Nanobody variants against acetone carboxylase from Actinomycetota

The target, acetone carboxylase or possibly one domain of it, has the sequence: MSGDRGTDAVLCSAKGCRAPARWALVWNNPKLHTPDREKVWTACDEHREQLAHHLAVRSFLRRVDPLA

The starting nanobody (VHH) is: QVQLVESGGGLVQAGGSLRLSCAASRYIFSRYPRAWFRRAPGKEREFVAAISGRGGRTYYADSVKGRFTISRDHAKNTVSLQMNSLRPEDTAVYYCAIVLSYDYIYTGKGVQYWGQGTRVTVSA

The predicted pose of the binder on its target:
Amino acid sequence: MSGDRGTDAVLCSAKGCRAPARWALVWNNPKLHTPDREKVWTACDEHREQLAHHLAVRSFLRRVDPLA
Amino acid sequence: QVQLVESGGGLVQAGGSLRLSCAASRYIFSRYPRAWFRRAPGKEREFVAAISGRGGRTYYADSVKGRFTISRDHAKNTVSLQMNSLRPEDTAVYYCAIVLSYDYIYTGKGVQYWGQGTRVTVSA
Repeated sequence: MSGDRGTDAVLCSAKGCRAPARWALVWNNPKLHTPDREKVWTACDEHREQLAHHLAVRSFLRRVDPLA
Repeated sequence: QVQLVESGGGLVQAGGSLRLSCAASRYIFSRYPRAWFRRAPGKEREFVAAISGRGGRTYYADSVKGRFTISRDHAKNTVSLQMNSLRPEDTAVYYCAIVLSYDYIYTGKGVQYWGQGTRVTVSA
């Protein structure tokens, strides 16, 4: 297997968290981004709600997709 | 579990063409950028081409621009790489990737899933 799965694994975006990402939080800031631009924060199960809330209170959150 | 399956690799003479295909198993990934990377023996993985989740934007490494074309079929959840005017230096294992963010499309750091790879050999 020539792939670098372990070293290239996407981690949770929470500060200091090294858990594998299990959720994609898709977002857009309308003041900075064109409507078709999709930014992504990633989250483990433990940080999904906190990170989603941060985006939602500013009305940036578009959707939450399961990665696994 | 296998999330991406590449096909279409093989042996071809210089100047020839091949078409690679990459199918994703879960429909949710039709919304994310898909990219092709390649790794030649003894070299680091390098970016080849990518296509946006909606398919309206394409990106190419300078070394393949004008020769390779990436496209996607949302209904079949597949991405293809048409490779024309192949050169011996294009010899590599080609990997399909699901990329979570356009910010990392060129580096491989934002890749959630890699395919197992399909080998392309271009003989002189």

The site spans target strands bearing K39, V40, R63 and D65, and loops bearing V10, D36 to E38, and L67. The binder's CDR1 lies against the target's C-terminal stretch, while CDR3 reaches target V10 and L67 and pairs its D103 with target R37 and K39. Numbering is sequential along each chain, not by an antibody scheme. All structures and changes in binding described here are computed, not measured.

Round 1 makes the binder swap I28N in CDR1, where isoleucine rests against target D65. Predicted affinity decreases, and the starting design stays. The variant cannot be placed reliably, so lost packing is only a possible cause.

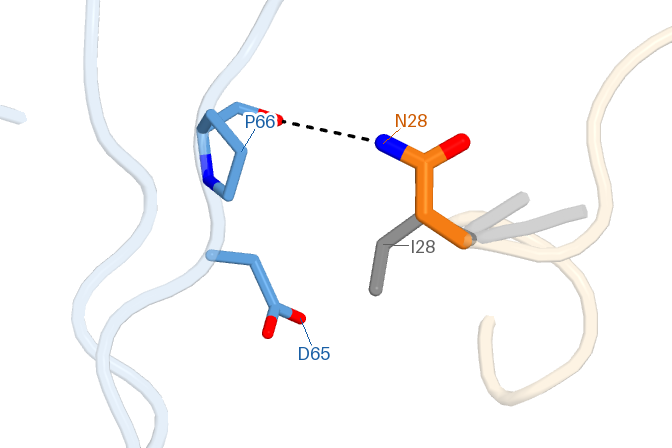
I28N beside target D65 and P66, with the old side chain gray, the new one orange and target residues blue. These views use one predicted model apiece and draw its polar contacts as dashes; the text follows the consensus of the predictions, so the two can differ.

Round 2, I28P/R31N, changes the same isoleucine and an arginine that lies against the like-charged target R63. The pair scores below the start, with no dependable pose. Any relief of charge repulsion appears insufficient to offset the other effects.

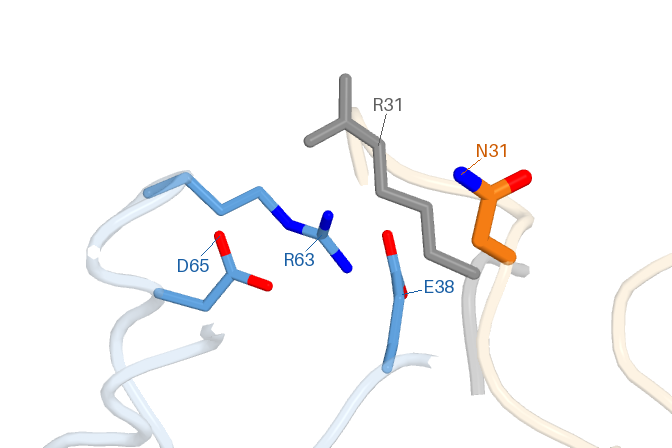
R31N with target E38, R63 and D65.

Round 3 tries V111A in CDR3, where valine grazes target V10. The modelled interface improves, making this the best design so far. Alanine lightly touches target V10 and T42, and the pose shifts: binder Y113 trades its backbone hydrogen bond to target L67 for packing on V10, and binder Q112 leaves L67. The smaller side chain may let the loop settle differently.

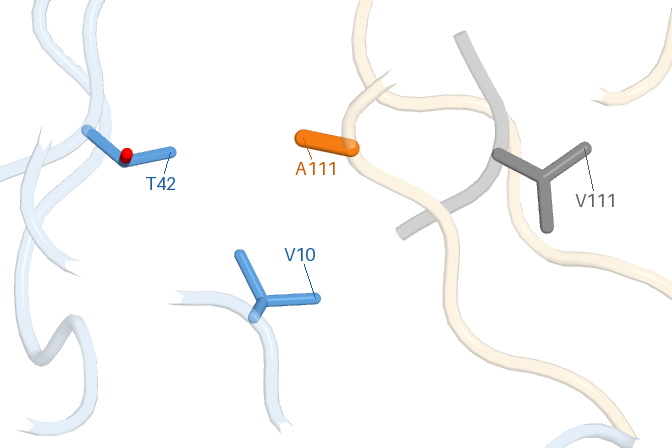
V111A near target V10 and T42, with the old binder laid onto the new pose.

In round 4, L100M/S101L replaces a leucine packed on target L67 and a serine that skims target E38 and V40. Predicted binding is much weaker than for the best design so far, and no reliable pose emerges. Longer side chains may crowd this part of CDR3, though neither swap is tested alone.

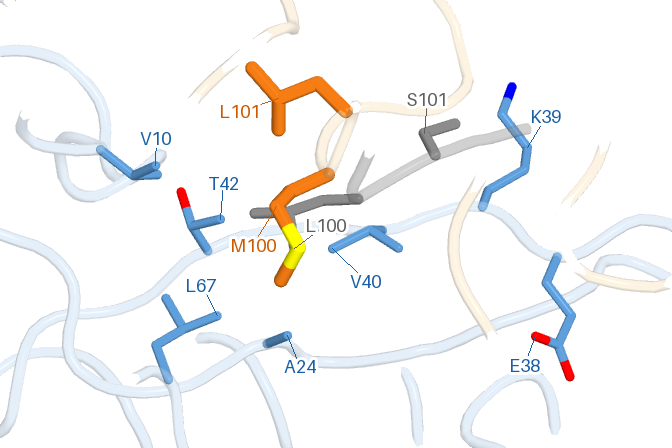
L100M/S101L among target V10, E38, K39, V40 and L67.

Round 5 combines R31W/L100F. Binder R31, still near target R63, now has a salt bridge to target D65, and L100 lies on target L67. The change is computed to be strongly unfavorable. The pose is uncertain, but the aromatic rings may be too bulky.

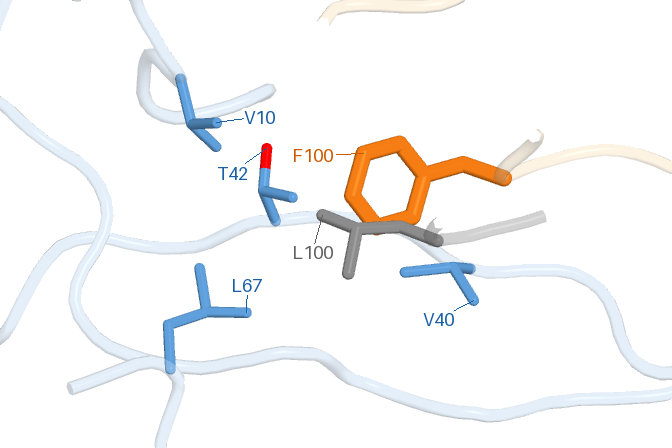
L100F with target V10, V40, T42 and L67.

Round 6 tests R31W alone, again replacing the partner of target D65. Predicted affinity decreases. Tryptophan finds no lasting contact; binder I28 leaves target P66, F29 meets target L67, and R54 approaches the like-charged target R63. The lost salt bridge probably matters, and the larger drop in round 5 suggests that L100F carries its own cost.

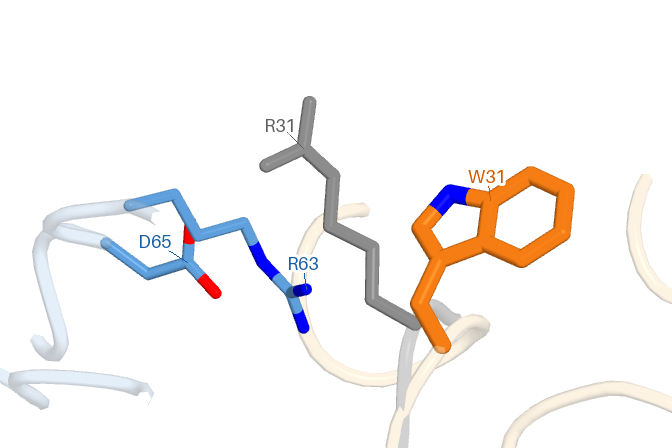
R31W beside target R63 and D65.

Round 7 introduces R54S/S101D. The CDR2 arginine has no stable partner, and the serine only brushes target E38 and V40. Predicted binding is much stronger, and both swaps are carried forward. D101 packs and forms a salt bridge with target K39 and hydrogen-bonds to the target V40 backbone. Binder Y32, L100 and Y102 gain packing on target V26, V40 and R37, respectively. Since S54 makes no consistent contact here, the aspartate seems the likelier cause, but removing a positive charge could also help.

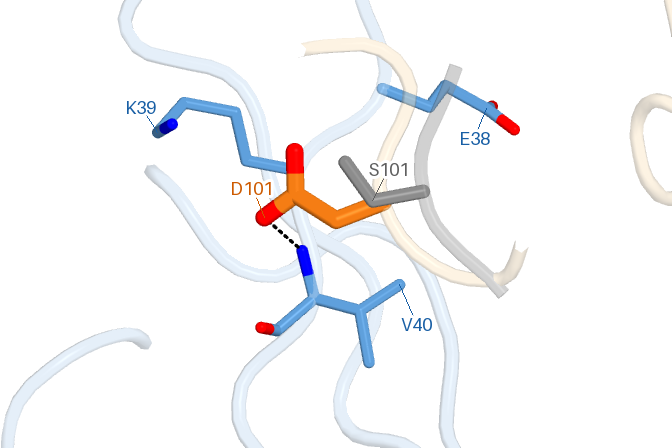
S101D with target E38, K39 and V40.

Round 8, Y32T/Y113R, replaces two tyrosines: Y32 packs against target V26 and D65 and hydrogen-bonds to D65, while Y113 covers target V10. The variant scores far below the best design so far and has no trustworthy pose. Neither a short threonine nor a charged arginine is likely to reproduce a ring's packing on valine.

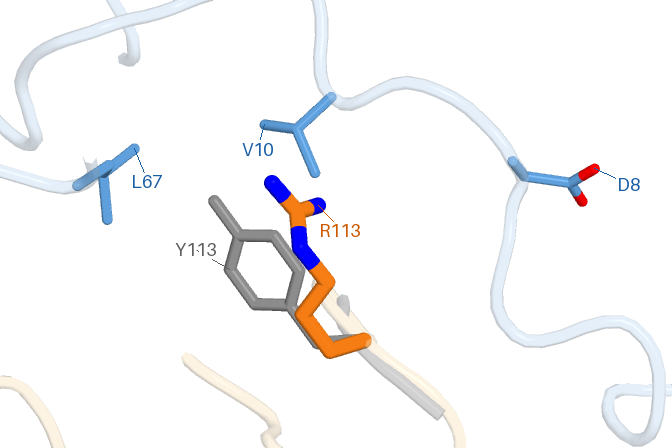
Y113R near target D8, V10 and L67, with the variant laid onto the earlier design's pose.

Round 9 makes Y102P. This tyrosine lies along target D36, R37 and E38, and its backbone hydrogen-bonds to that of E38. The modelled interface deteriorates. Proline keeps only a faint touch on E38, and although binder D101 gains packing on target V40, binder R26, Y32 and L100 lose contacts. Proline lacks both the aromatic ring and a backbone NH, and either could matter.

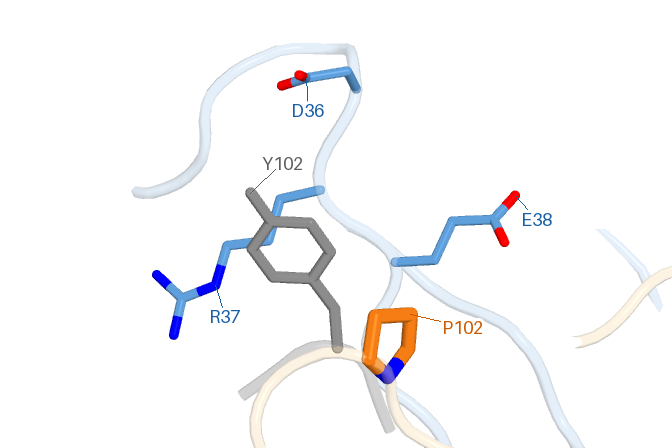
Y102P against target D36, R37 and E38.

In round 10, R26E/Y102L changes that tyrosine along with an arginine that hydrogen-bonds to the target L67 backbone. Predicted binding is weaker. Neither new residue holds a contact, and binder Y32 slips off target V26. Glutamate cannot donate the arginine's hydrogen bond, and leucine may cover the target loop less well than a flat ring.

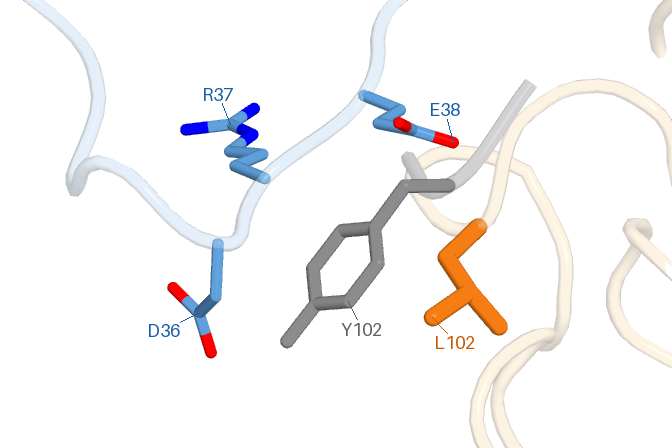
Y102L against target D36, R37 and E38.

Round 11 pairs R26Q/Y113F, at residues that meet the target L67 backbone and target V10, respectively. Predicted affinity decreases sharply. Glutamine just reaches target L67 and A68, phenylalanine packs on V10 and L67, and binder Y102 loses its packing on target R37 and its backbone bond to target E38. Keeping a ring at 113 is not enough here, though the cost could come from either swap.

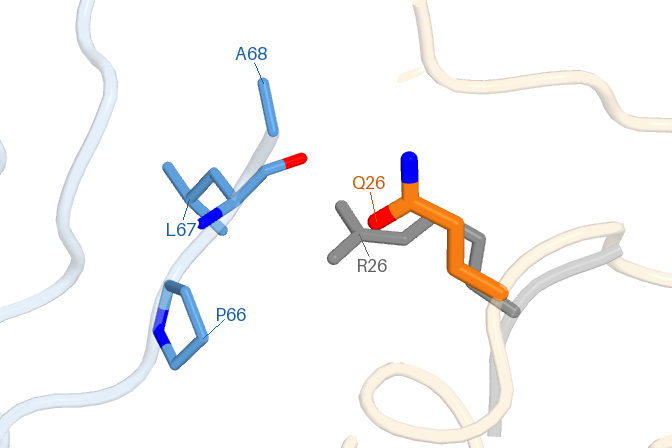
R26Q beside target P66, L67 and A68.

Round 12 tries R57G/Q112V. The CDR2 arginine forms a salt bridge with target D36, and the glutamine sits at the edge of target D8 and V10. The pair is computed to be favorable and joins the best design so far. G57 has only marginal contact with D36, as V112 does with V10, so these contacts do not explain the gain.

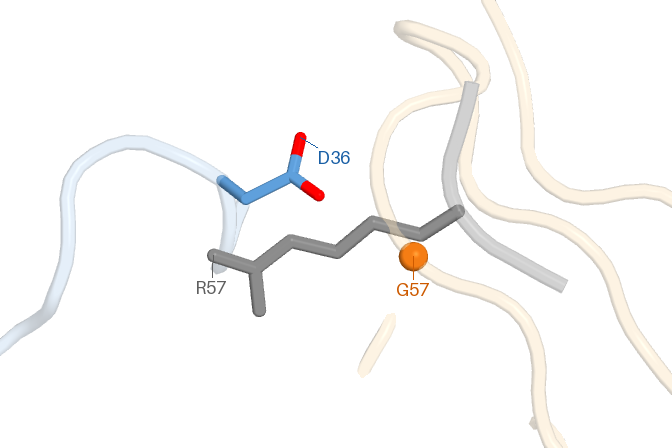
R57G beside target D36.

Round 13, Y32R/G57P, replaces the tyrosine on target V26 and D65 and the new glycine near target D36. Predicted binding is far weaker, with no reliable placement. Arginine may fit poorly where the ring sits, despite the nearby acid, or proline may distort CDR2.

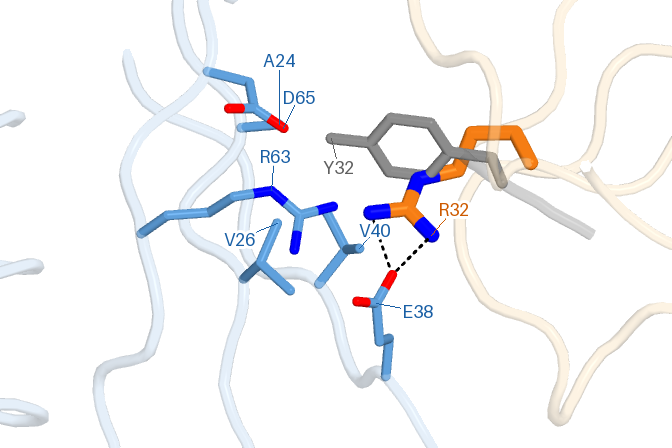
Y32R among target V26, E38, V40, R63 and D65.

Round 14 makes the single swap Y113H at the ring covering target V10. The modelled interface deteriorates markedly. Histidine holds no contact, and the pose shifts. Binder R26 gains a hydrogen bond to the target A68 backbone, but binder S54 loses one it had acquired with target D36, and Y102 loses its packing on D36 and its backbone bond to target E38. A smaller, more polar ring probably suits the valine less well, with effects across the interface.

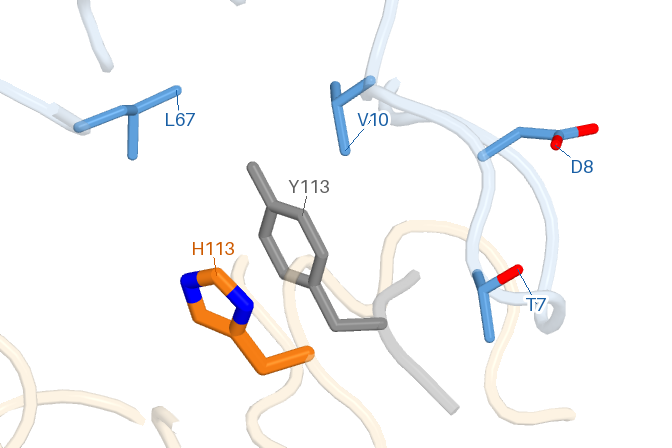
Y113H with target T7, D8, V10 and L67.

In round 15, R31E/A111V reverses the charge of the arginine touching target R63 and D65, and restores valine where alanine now packs on target V10. It scores far below the best design so far, and its pose is unresolved. Glutamate might complement R63 but would be expected to repel D65, and valine undoes the swap favored in round 3.

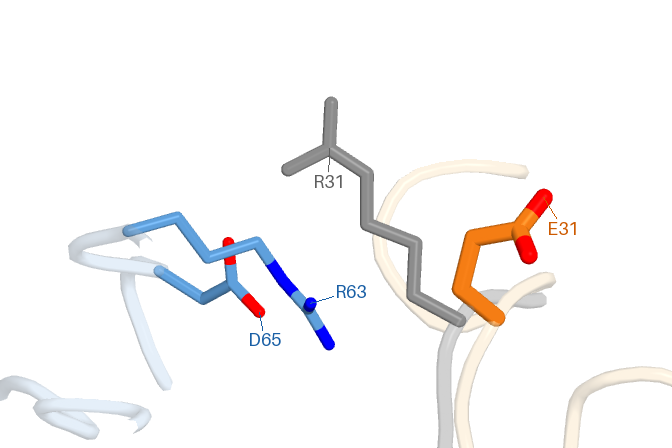
R31E beside target R63 and D65.

Round 16 tests G57R/A111Q, enlarging the glycine near target D36 and the alanine on target V10. Predicted affinity decreases greatly. Arginine regains its salt bridge, and glutamine keeps the V10 packing while bonding to the target L11 backbone. However, binder S54 and Y102 let go of D36, and Y32 leaves target V26. The larger residues seem to make their contacts at the expense of others.

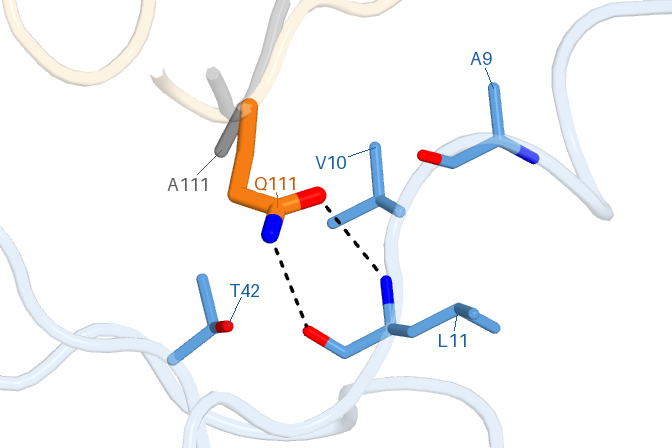
A111Q with target A9, V10, L11 and T42.

Round 17, G57H/D101I, changes the same glycine and the aspartate that lies on target K39 and bonds to the target V40 backbone. The result is computed to be highly unfavorable. Histidine has no stable partner, isoleucine scarcely reaches V40, and binder Y32, S54 and L100 lose contacts. Isoleucine's inability to make the polar interaction is a plausible cause, though histidine may contribute.

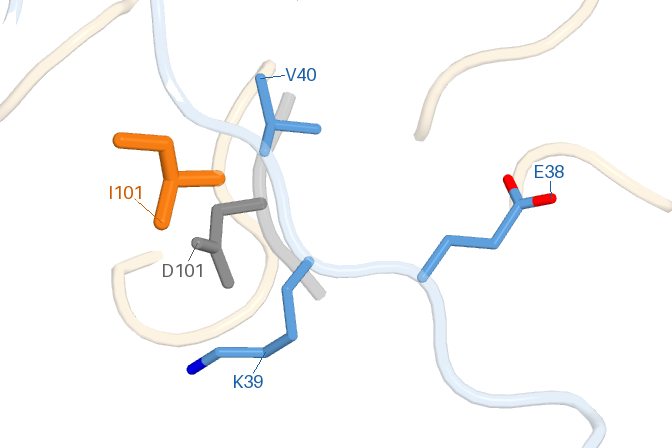
D101I with target E38, K39 and V40.

Round 18 applies A111T/Y113L to residues that both rest on target V10. Predicted binding is much weaker, and the variant has no credible pose. A branched residue at 111 and loss of the ring at 113 may each disturb the fit around that valine.

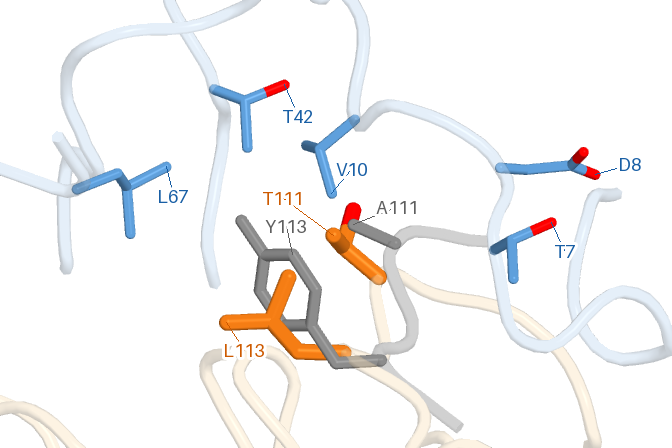
A111T/Y113L near target D8, V10, T42 and L67.

The best design overall comes from round 12 and carries R54S/R57G/S101D/V111A/Q112V. Its predicted binding is much stronger than that of the start, and its interface is modelled with moderate confidence. Its sequence is: QVQLVESGGGLVQAGGSLRLSCAASRYIFSRYPRAWFRRAPGKEREFVAAISGSGGGTYYADSVKGRFTISRDHAKNTVSLQMNSLRPEDTAVYYCAIVLDYDYIYTGKGAVYWGQGTRVTVSA

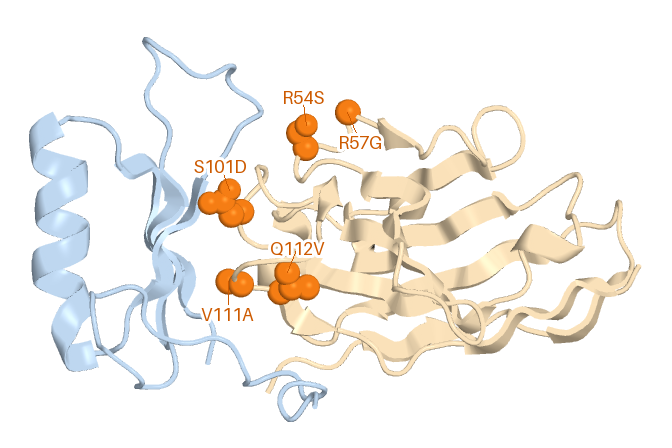
The whole final complex, with the target pale blue, the binder pale orange and side chains that differ from the start as orange spheres.

The predictions favor a binder whose CDR3 follows target D36 to V40, with aspartates at 101 and 103 facing the basic K39 and R37, and tyrosine at 102 supplying packing and a backbone hydrogen bond. For the target's nonpolar patch, they favor binder leucine at 100 on V40 and L67, and a small alanine at 111 with tyrosine at 113 on V10. In CDR1, they favor keeping I28, R31 and Y32 around target D65, and R26 as a hydrogen-bond donor to the target L67 backbone. In CDR2, the preferred design has small residues, with S52 and S54 hydrogen-bonding to target D36 and glycine at 57.

Single swaps argue against asparagine at binder position 28, tryptophan at 31, proline at 102, valine at 111 and histidine at 113. The case against larger residues at 57 and 100, a nonpolar one at 101, or replacing R26 or Y32 rests on paired swaps and is less certain. An added salt bridge or hydrogen bond is not expected to help if the surrounding contacts are lost in making it.